Biochemist: Here are the two sequences, each numbered straight along its chain rather than by an antibody scheme.
Target, the putative HNH nuclease YajD: MNFYKSTKWIHKREKILRRDKYECQECKRYGKTIEAKTVHHIHPLEIRPEMGLINKNLISLCNKCHEGMHNRQTSGLSEDGLRLLERVAPPTPE
Starting binder, a nanobody: QVQLQESGGGLVQAGGSLRLSCKASGITLSDYYVTWYRQAPGKERELVALINNKGNGQTVDSVKGRFTISRDNVQNTVYLEMNNLKPEDTAVYYCNAANAKYMESYWGQGTQVTVSS
Which part of the target does the nanobody face?

Structural biologist: Two target loops, Leu45 to Glu50 and Thr74 to Ser78, a helical stretch from Glu79 to Glu86, and a proline-rich tail through Ala89, Pro90 and Pro93. It mixes greasy patches with charges. In the starting binder, CDR1 Tyr33 covers the target's Glu46 and Ile47, CDR2 Asn52 and Gln58 hydrogen-bond to the backbone of Thr74 and Leu77, and CDR3 Ala98, Ala100 and Met103 line the Leu45 to Pro49 loop. The framework handles the helix and tail. All of this, structures and binding effects alike, is computed; nothing here is a laboratory measurement.

Biochemist: Take the starting binder as the template. What do Thr35Tyr in CDR1 and Asn52Met in CDR2 do together?

Structural biologist: The variant is a poorer predicted binder, so the template stays. Thr35 hardly meets the target, while Tyr35 lies against the target's Arg48. Asn52 gives up its hydrogen bond to the Thr74 backbone, and Met52 rests on Gly76 instead. The pose shifts, and Tyr33 loses Glu46. A likely factor is that methionine's nonpolar side chain cannot replace that hydrogen bond.

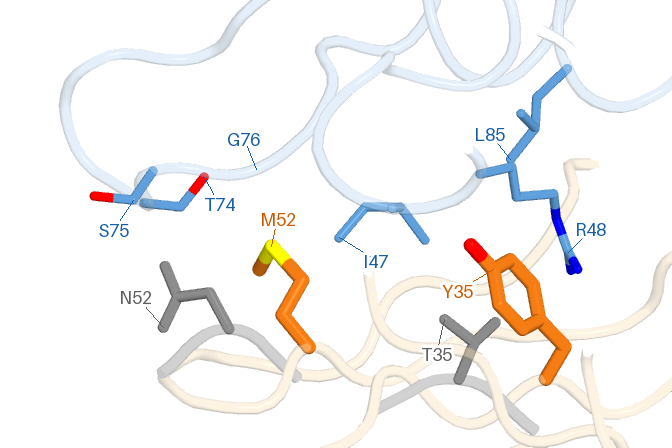
Thr35Tyr and Asn52Met near target residues Ile47, Arg48, Thr74 and Gly76, with old side chains gray, new ones orange and the target blue. Each close-up shows one of several predicted models, with close polar atoms joined by dashes; some don't hold up in repeat predictions, and the text doesn't count them.

Biochemist: Next, two CDR3 edits: Met103Trp and Ser105Glu.

Structural biologist: Predicted affinity falls sharply, and the template is kept. Met103 sits on the target's Pro49 and Ser105 only grazes Glu50. The model finds no reliable placement for the variant, so new contacts can't be read. Glu105 would probably bring a negative charge towards Glu50, which may hurt.

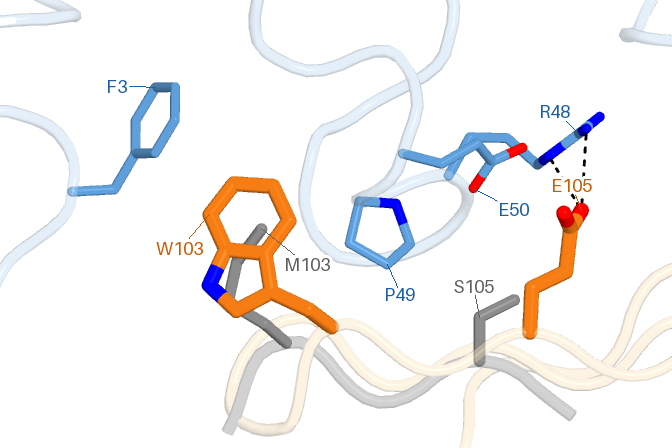
Met103Trp and Ser105Glu near target residues Arg48, Pro49 and Glu50.

Biochemist: And Tyr33Leu in CDR1, Leu50Trp in CDR2 and Ala98Gly in CDR3?

Structural biologist: Predicted binding is practically unchanged, so the template is not replaced. The binder settles differently: Leu33 leaves the target's Glu46 and Ile47 for Arg48, Trp50 trades a glancing touch on Leu82 for one on Arg48, and Gly98 keeps only a trace of Ala98's contact with Ile47 and Pro49. The contacts don't show why the total comes out level.

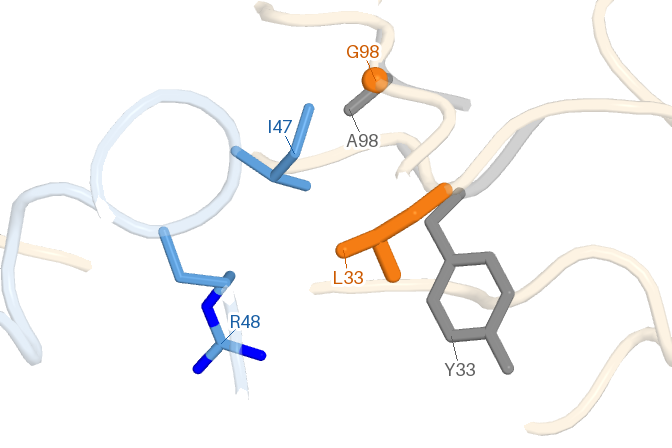
Tyr33Leu and Ala98Gly near target residues Ile47 and Arg48, with the old binder laid onto the new pose.

Biochemist: What about Tyr33Gln in CDR1 with Gln58Asn in CDR2?

Structural biologist: The modelled interaction gets weaker, and the template stands. Gln33 merely skims the target's Arg48, where Tyr33 had covered Glu46 and Ile47. Asn58 loses the hydrogen bond to the Leu77 backbone and ends up near Thr92 in a different pose. Asparagine's shorter side chain may contribute, though the two edits can't be separated.

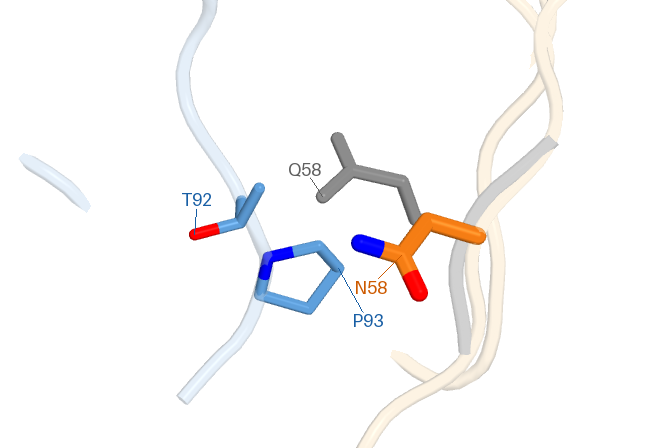
Gln58Asn near target residues Thr92 and Pro93, with the old binder laid onto the new pose.

Biochemist: Now Asn56Gly and Gln58Tyr in CDR2, plus Met103Gly in CDR3.

Structural biologist: This one is predicted to diminish binding greatly; the template remains. The old side chains cover the target's Thr74, hydrogen-bond to the Leu77 backbone and cover Pro49, respectively. No trustworthy pose emerges for the variant. Glycine has no side chain to fill either gap, which plausibly matters, but no single edit can be blamed.

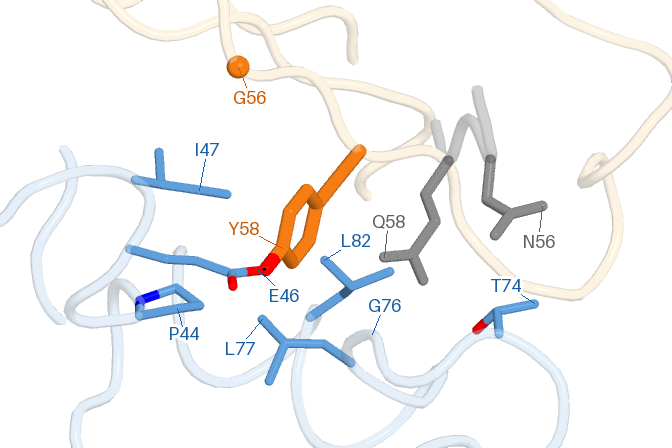
Asn56Gly and Gln58Tyr near target residues Thr74, Gly76, Leu77 and Leu82.

Biochemist: Tyr33Arg in CDR1 and Glu104Ile in CDR3?

Structural biologist: A much poorer predicted binder, so nothing carries forward. Tyr33 rests on the target's Glu46 and Ile47, and Glu104 only brushes Pro49. An arginine might be expected to suit Glu46, yet the model gives no dependable pose in which to check that pairing. The cause stays open.

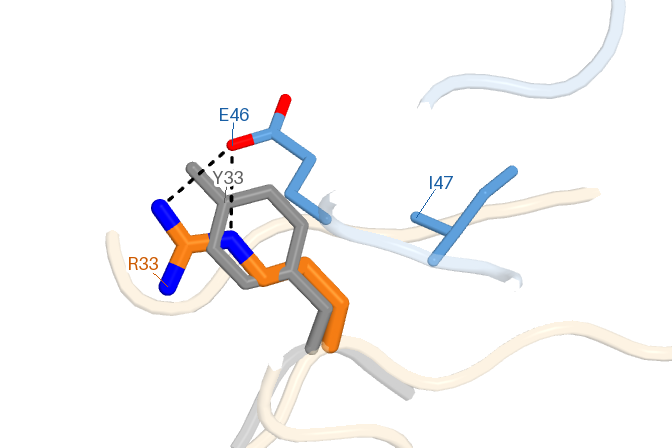
Tyr33Arg near target residues Glu46 and Ile47.

Biochemist: Two more in CDR3: Ala98Ser and Tyr102Asp.

Structural biologist: Predicted affinity drops a long way, and the template is unchanged. Ser98 actually adds hydrogen bonds to the backbone of the target's Glu46 and Ile47 while keeping Ala98's packing. Asp102, however, loses Tyr102's contact with Met1, and framework Tyr37 loses its hydrogen bond to Arg48 as the pose shifts. Perhaps a charged aspartate is a poor partner for greasy Met1.

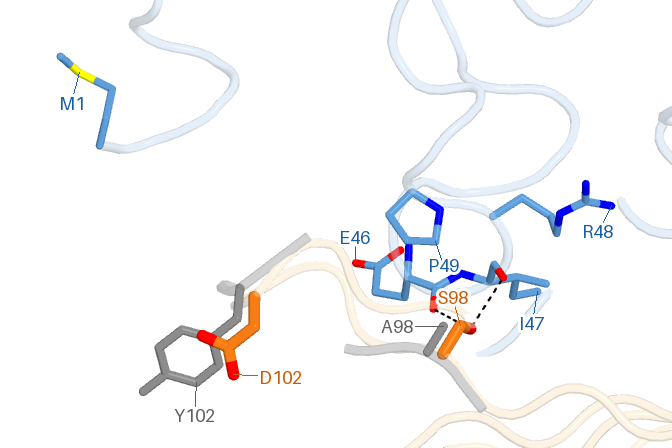
Ala98Ser and Tyr102Asp near target residues Met1, Glu46, Ile47 and Pro49.

Biochemist: Then Tyr33Thr in CDR1 with Asn96Phe and Ser105Thr in CDR3.

Structural biologist: This is a better predicted binder, and it becomes the template with all three edits. Thr33 hydrogen-bonds to the backbone of the target's Glu46 and still covers Ile47. Phe96 lies on Arg48, where Asn96 had only grazed Ile47, and Thr105 reaches Pro49. Leu50 also gains Ile47. The larger aromatic surface at 96 may help, but the credit belongs to the set.

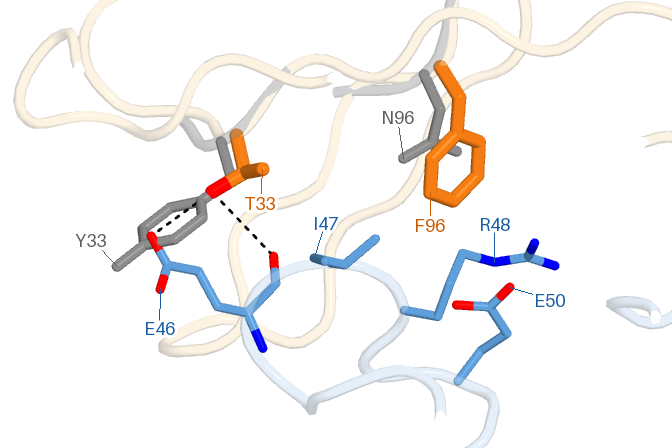
Tyr33Thr and Asn96Phe near target residues Glu46, Ile47 and Arg48.

Biochemist: On that template, what do the CDR2 edits Asn52Tyr and Asn53Thr do?

Structural biologist: The modelled interaction gets stronger again, so both edits join the template. Asn52 by now only touches the target's Thr74 lightly. Tyr52 covers Glu46 and Gly76 and hydrogen-bonds to the Leu77 backbone. Thr53 makes just a faint contact with Glu46. Tyrosine offers both a broad ring and a polar hydroxyl, a likely advantage here, though the pair was tried together.

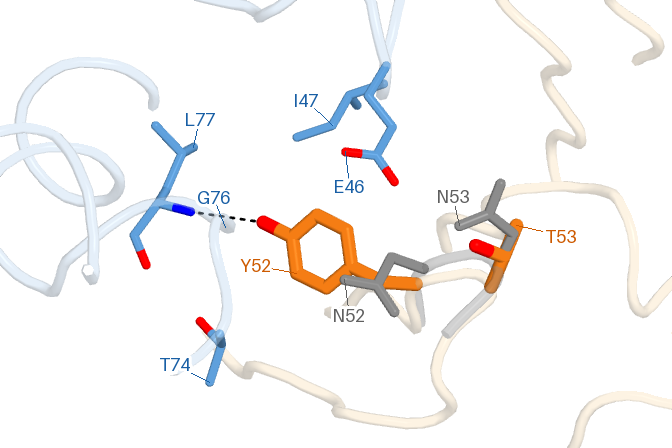
Asn52Tyr and Asn53Thr near target residues Glu46, Thr74, Gly76 and Leu77.

Biochemist: Does Tyr52Val work there, alongside Asn56Asp?

Structural biologist: Predicted binding falls steeply, and the template keeps Tyr52 and Asn56. Val52 retains only a slight touch on the target's Glu46, losing Gly76 and the hydrogen bond to Leu77. Asp56 gives up Asn56's light contact with Thr74. Valine is smaller and has no polar group, which probably accounts for much of the lost contact.

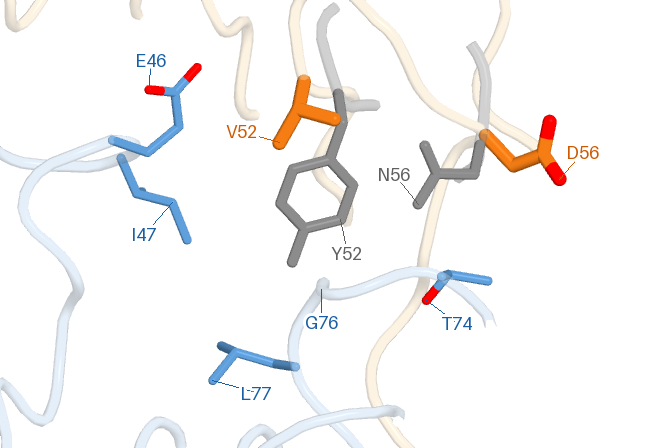
Tyr52Val and Asn56Asp near target residues Glu46, Thr74, Gly76 and Leu77.

Biochemist: Asn56Ser in CDR2 and Phe96Ser in CDR3?

Structural biologist: A poorer predicted binder; the template holds. Ser96 leaves the target's Arg48 uncovered, and Tyr37 loses its hydrogen bond to that same arginine. Ser56 makes no lasting contact, as against Asn56's light one. New contacts from Thr35, Gln58 and Thr105 don't make up the difference. Serine is probably too small to replace phenylalanine's surface.

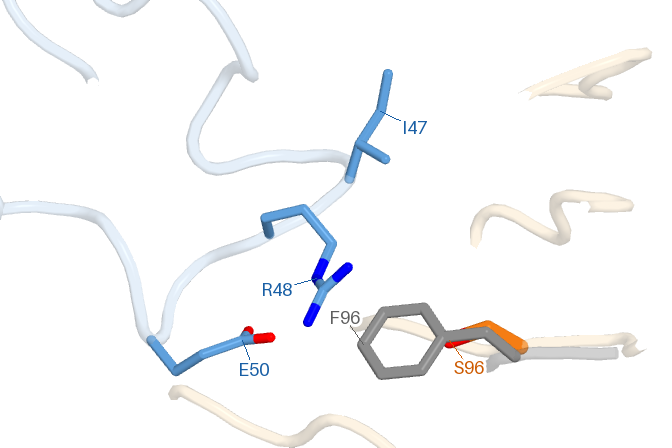
Phe96Ser near target residues Ile47, Arg48 and Glu50.

Biochemist: Thr33Arg in CDR1 with Ala100Ser in CDR3?

Structural biologist: Predicted affinity falls heavily, so the edits are dropped. In the template, Thr33 hydrogen-bonds to the target's Glu46, both backbone and side chain, and Ala100 nestles on Leu45 and Pro49. The variant has no reliable pose. Arginine's bulk may be hard to fit at 33, but that is only a guess.

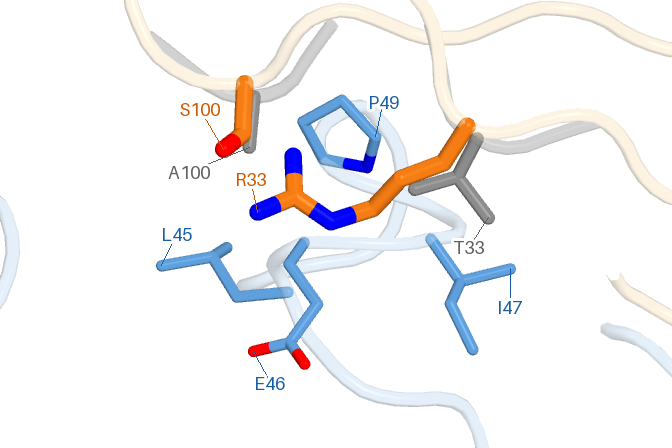
Thr33Arg and Ala100Ser near target residues Leu45, Glu46, Ile47 and Pro49.

Biochemist: And Thr33Ile in CDR1, Lys54Ala in CDR2 and Phe96Val in CDR3?

Structural biologist: Binding is predicted to suffer badly, and the template stays. Ile33 still covers the target's Glu46 but makes no hydrogen bond to it, as expected without a hydroxyl. Val96 no longer reaches Arg48, and Ala54 loses a faint touch on Ser75. Thr105 swaps Pro49 for a hydrogen bond to Glu50, which doesn't rescue the variant.

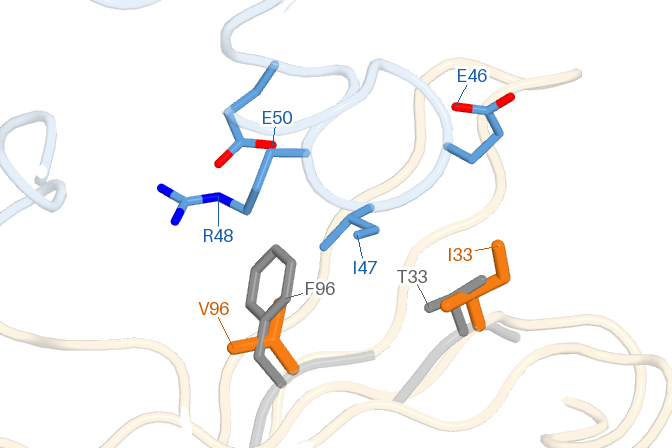
Thr33Ile and Phe96Val near target residues Glu46, Ile47, Arg48 and Glu50.

Biochemist: Three in CDR2: Leu50Tyr, Lys54Leu and Asn56Phe.

Structural biologist: The variant is a far poorer predicted binder and goes no further. Leu50 sits on the target's Ile47, whereas Tyr50 only brushes Arg48 and Pro91 in a shifted pose. Leu54 and Phe56 find no steady partner, and Tyr52 loses its hydrogen bond to the Leu77 backbone. The added bulk may be what disturbs the fit.

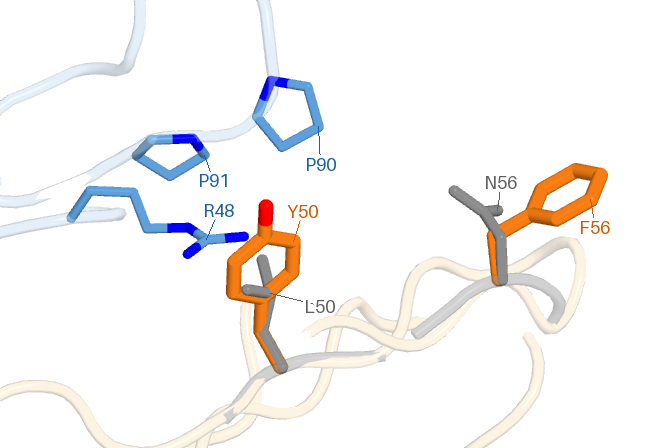
Leu50Tyr and Asn56Phe near target residues Arg48, Pro90 and Pro91, with the old binder laid onto the new pose.

Biochemist: Gln58Tyr in CDR2 with Ala100Ser in CDR3?

Structural biologist: The modelled interaction weakens greatly, so the template is untouched. Tyr58 covers the target's Leu82 but loses Gln58's hydrogen bond to the Leu77 backbone. Ser100 keeps the same contacts with Leu45 and Pro49. That lost bond may matter, but the contacts don't fully explain so large a drop.

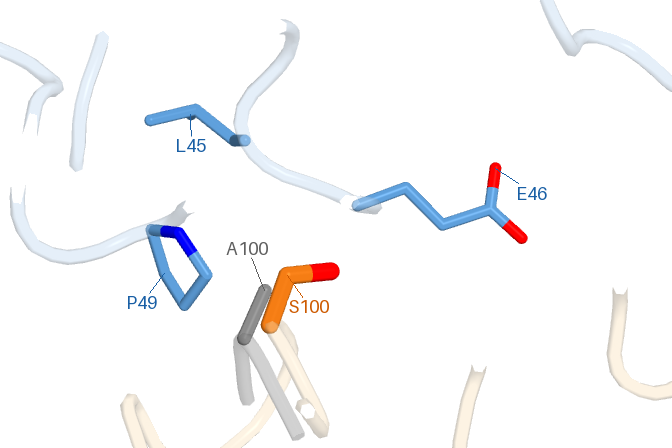
Ala100Ser near target residues Leu45, Glu46 and Pro49.

Biochemist: Now Tyr52Trp in CDR2, with Phe96Arg and Asn99Tyr in CDR3.

Structural biologist: Predicted affinity falls, and the template remains. Trp52 covers more of the target, Glu46, Ile47, Gly76 and Leu77, but loses the hydrogen bond to the Leu77 backbone. Arg96 pairs with Glu50 and hydrogen-bonds to the Ile47 backbone, yet sits close to Arg48; that like charge may offset some of the gain. Tyr99 has no steady contact, and Ala100 loses Pro49.

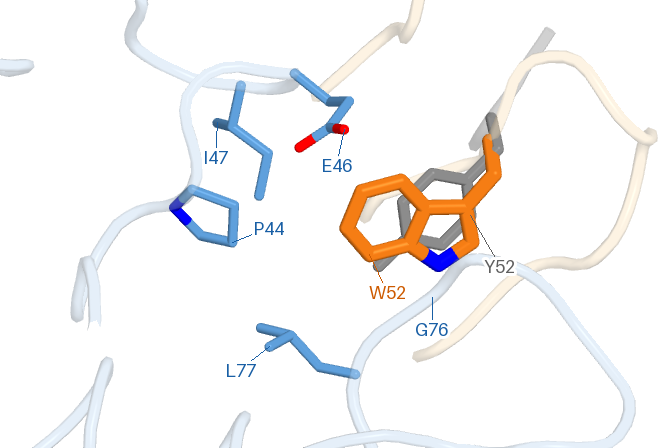
Tyr52Trp near target residues Glu46, Ile47, Gly76 and Leu77.

Biochemist: Leu50Arg in CDR2, Phe96Tyr and Ala100Leu in CDR3?

Structural biologist: This is predicted to cut binding severely; the template is retained. Its Leu50, Phe96 and Ala100 cover the target's Ile47, Arg48, and Leu45 with Pro49. No dependable pose is found for the variant. Swapping a greasy leucine for a charged arginine beside Ile47 is a plausible problem, but Tyr96 and Leu100 can't be judged separately.

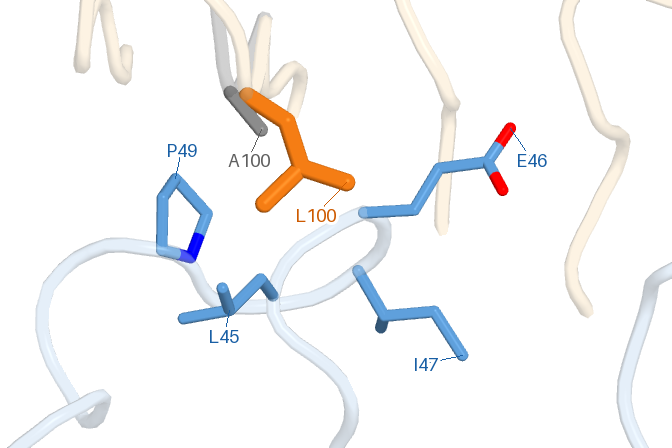
Ala100Leu near target residues Leu45, Glu46, Ile47 and Pro49, with the variant laid onto the earlier design's pose.

Biochemist: And Leu50Tyr with Thr59Trp, both in CDR2?

Structural biologist: It is a poorer predicted binder, so the template is kept. Tyr50 stays on the target's Ile47 and hydrogen-bonds to the Leu77 backbone, but Tyr52 loses its own bond there. Trp59 merely grazes Leu82, just as Thr59 did. One tyrosine may simply be displacing the other's bond; the remaining contacts don't explain the decline.

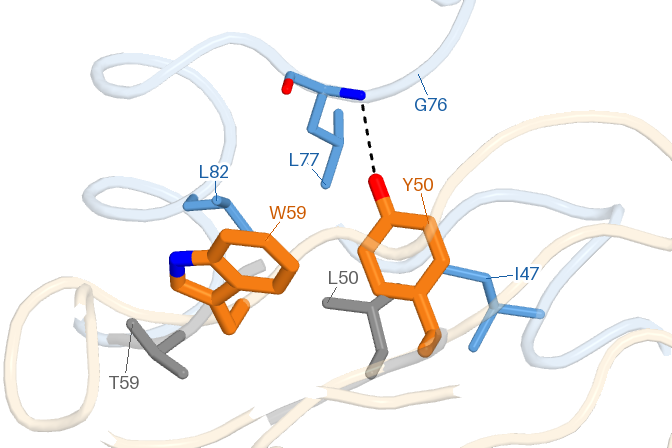
Leu50Tyr and Thr59Trp near target residues Ile47, Gly76, Leu77 and Leu82.

Biochemist: Where does that leave the template?

Structural biologist: The overall best is the template carrying Tyr33Thr, Asn52Tyr, Asn53Thr, Asn96Phe and Ser105Thr. It is a far better predicted binder than the starting nanobody.
Final binder: QVQLQESGGGLVQAGGSLRLSCKASGITLSDYTVTWYRQAPGKERELVALIYTKGNGQTVDSVKGRFTISRDNVQNTVYLEMNNLKPEDTAVYYCFAANAKYMETYWGQGTQVTVSS

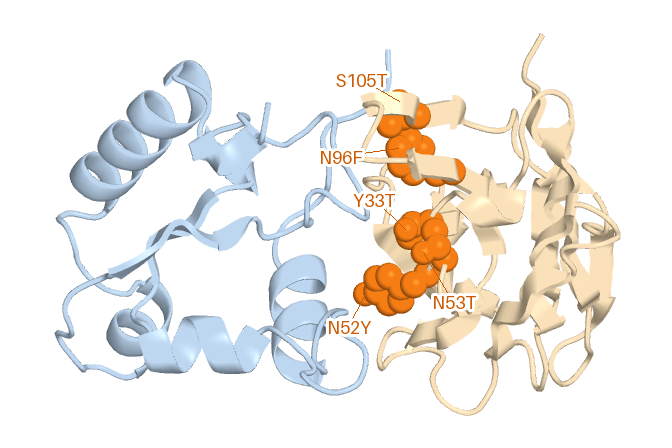
The whole final complex, with the target pale blue, the binder pale orange and the side chains that differ from the start shown as orange spheres.

Biochemist: So what does this target want from a binder?

Structural biologist: The predictions favor a small hydroxyl side chain at 33, where threonine meets the target's Glu46 and Ile47; arginine and isoleucine both came with large losses. At 52 they favor tyrosine, which covers Glu46 and Gly76 and bonds to the Leu77 backbone. Valine loses most of that, and tryptophan loses the bond. At 96 they favor phenylalanine over Arg48, since serine, valine, arginine and tyrosine all appeared in poorer variants.

Elsewhere, the safer course is to keep leucine at 50 against Ile47, glutamine at 58 for the Leu77 backbone, and alanine at 100 and methionine at 103 along the Leu45 to Pro49 loop. Framework Tyr37 and Asp61 serve Arg48 and Arg83. Best avoided are extra negative charge near Glu50, bulk or charge at 50, and trading a backbone hydrogen bond for mere surface. Because every variant combined edits, these are leanings for each position, not proofs.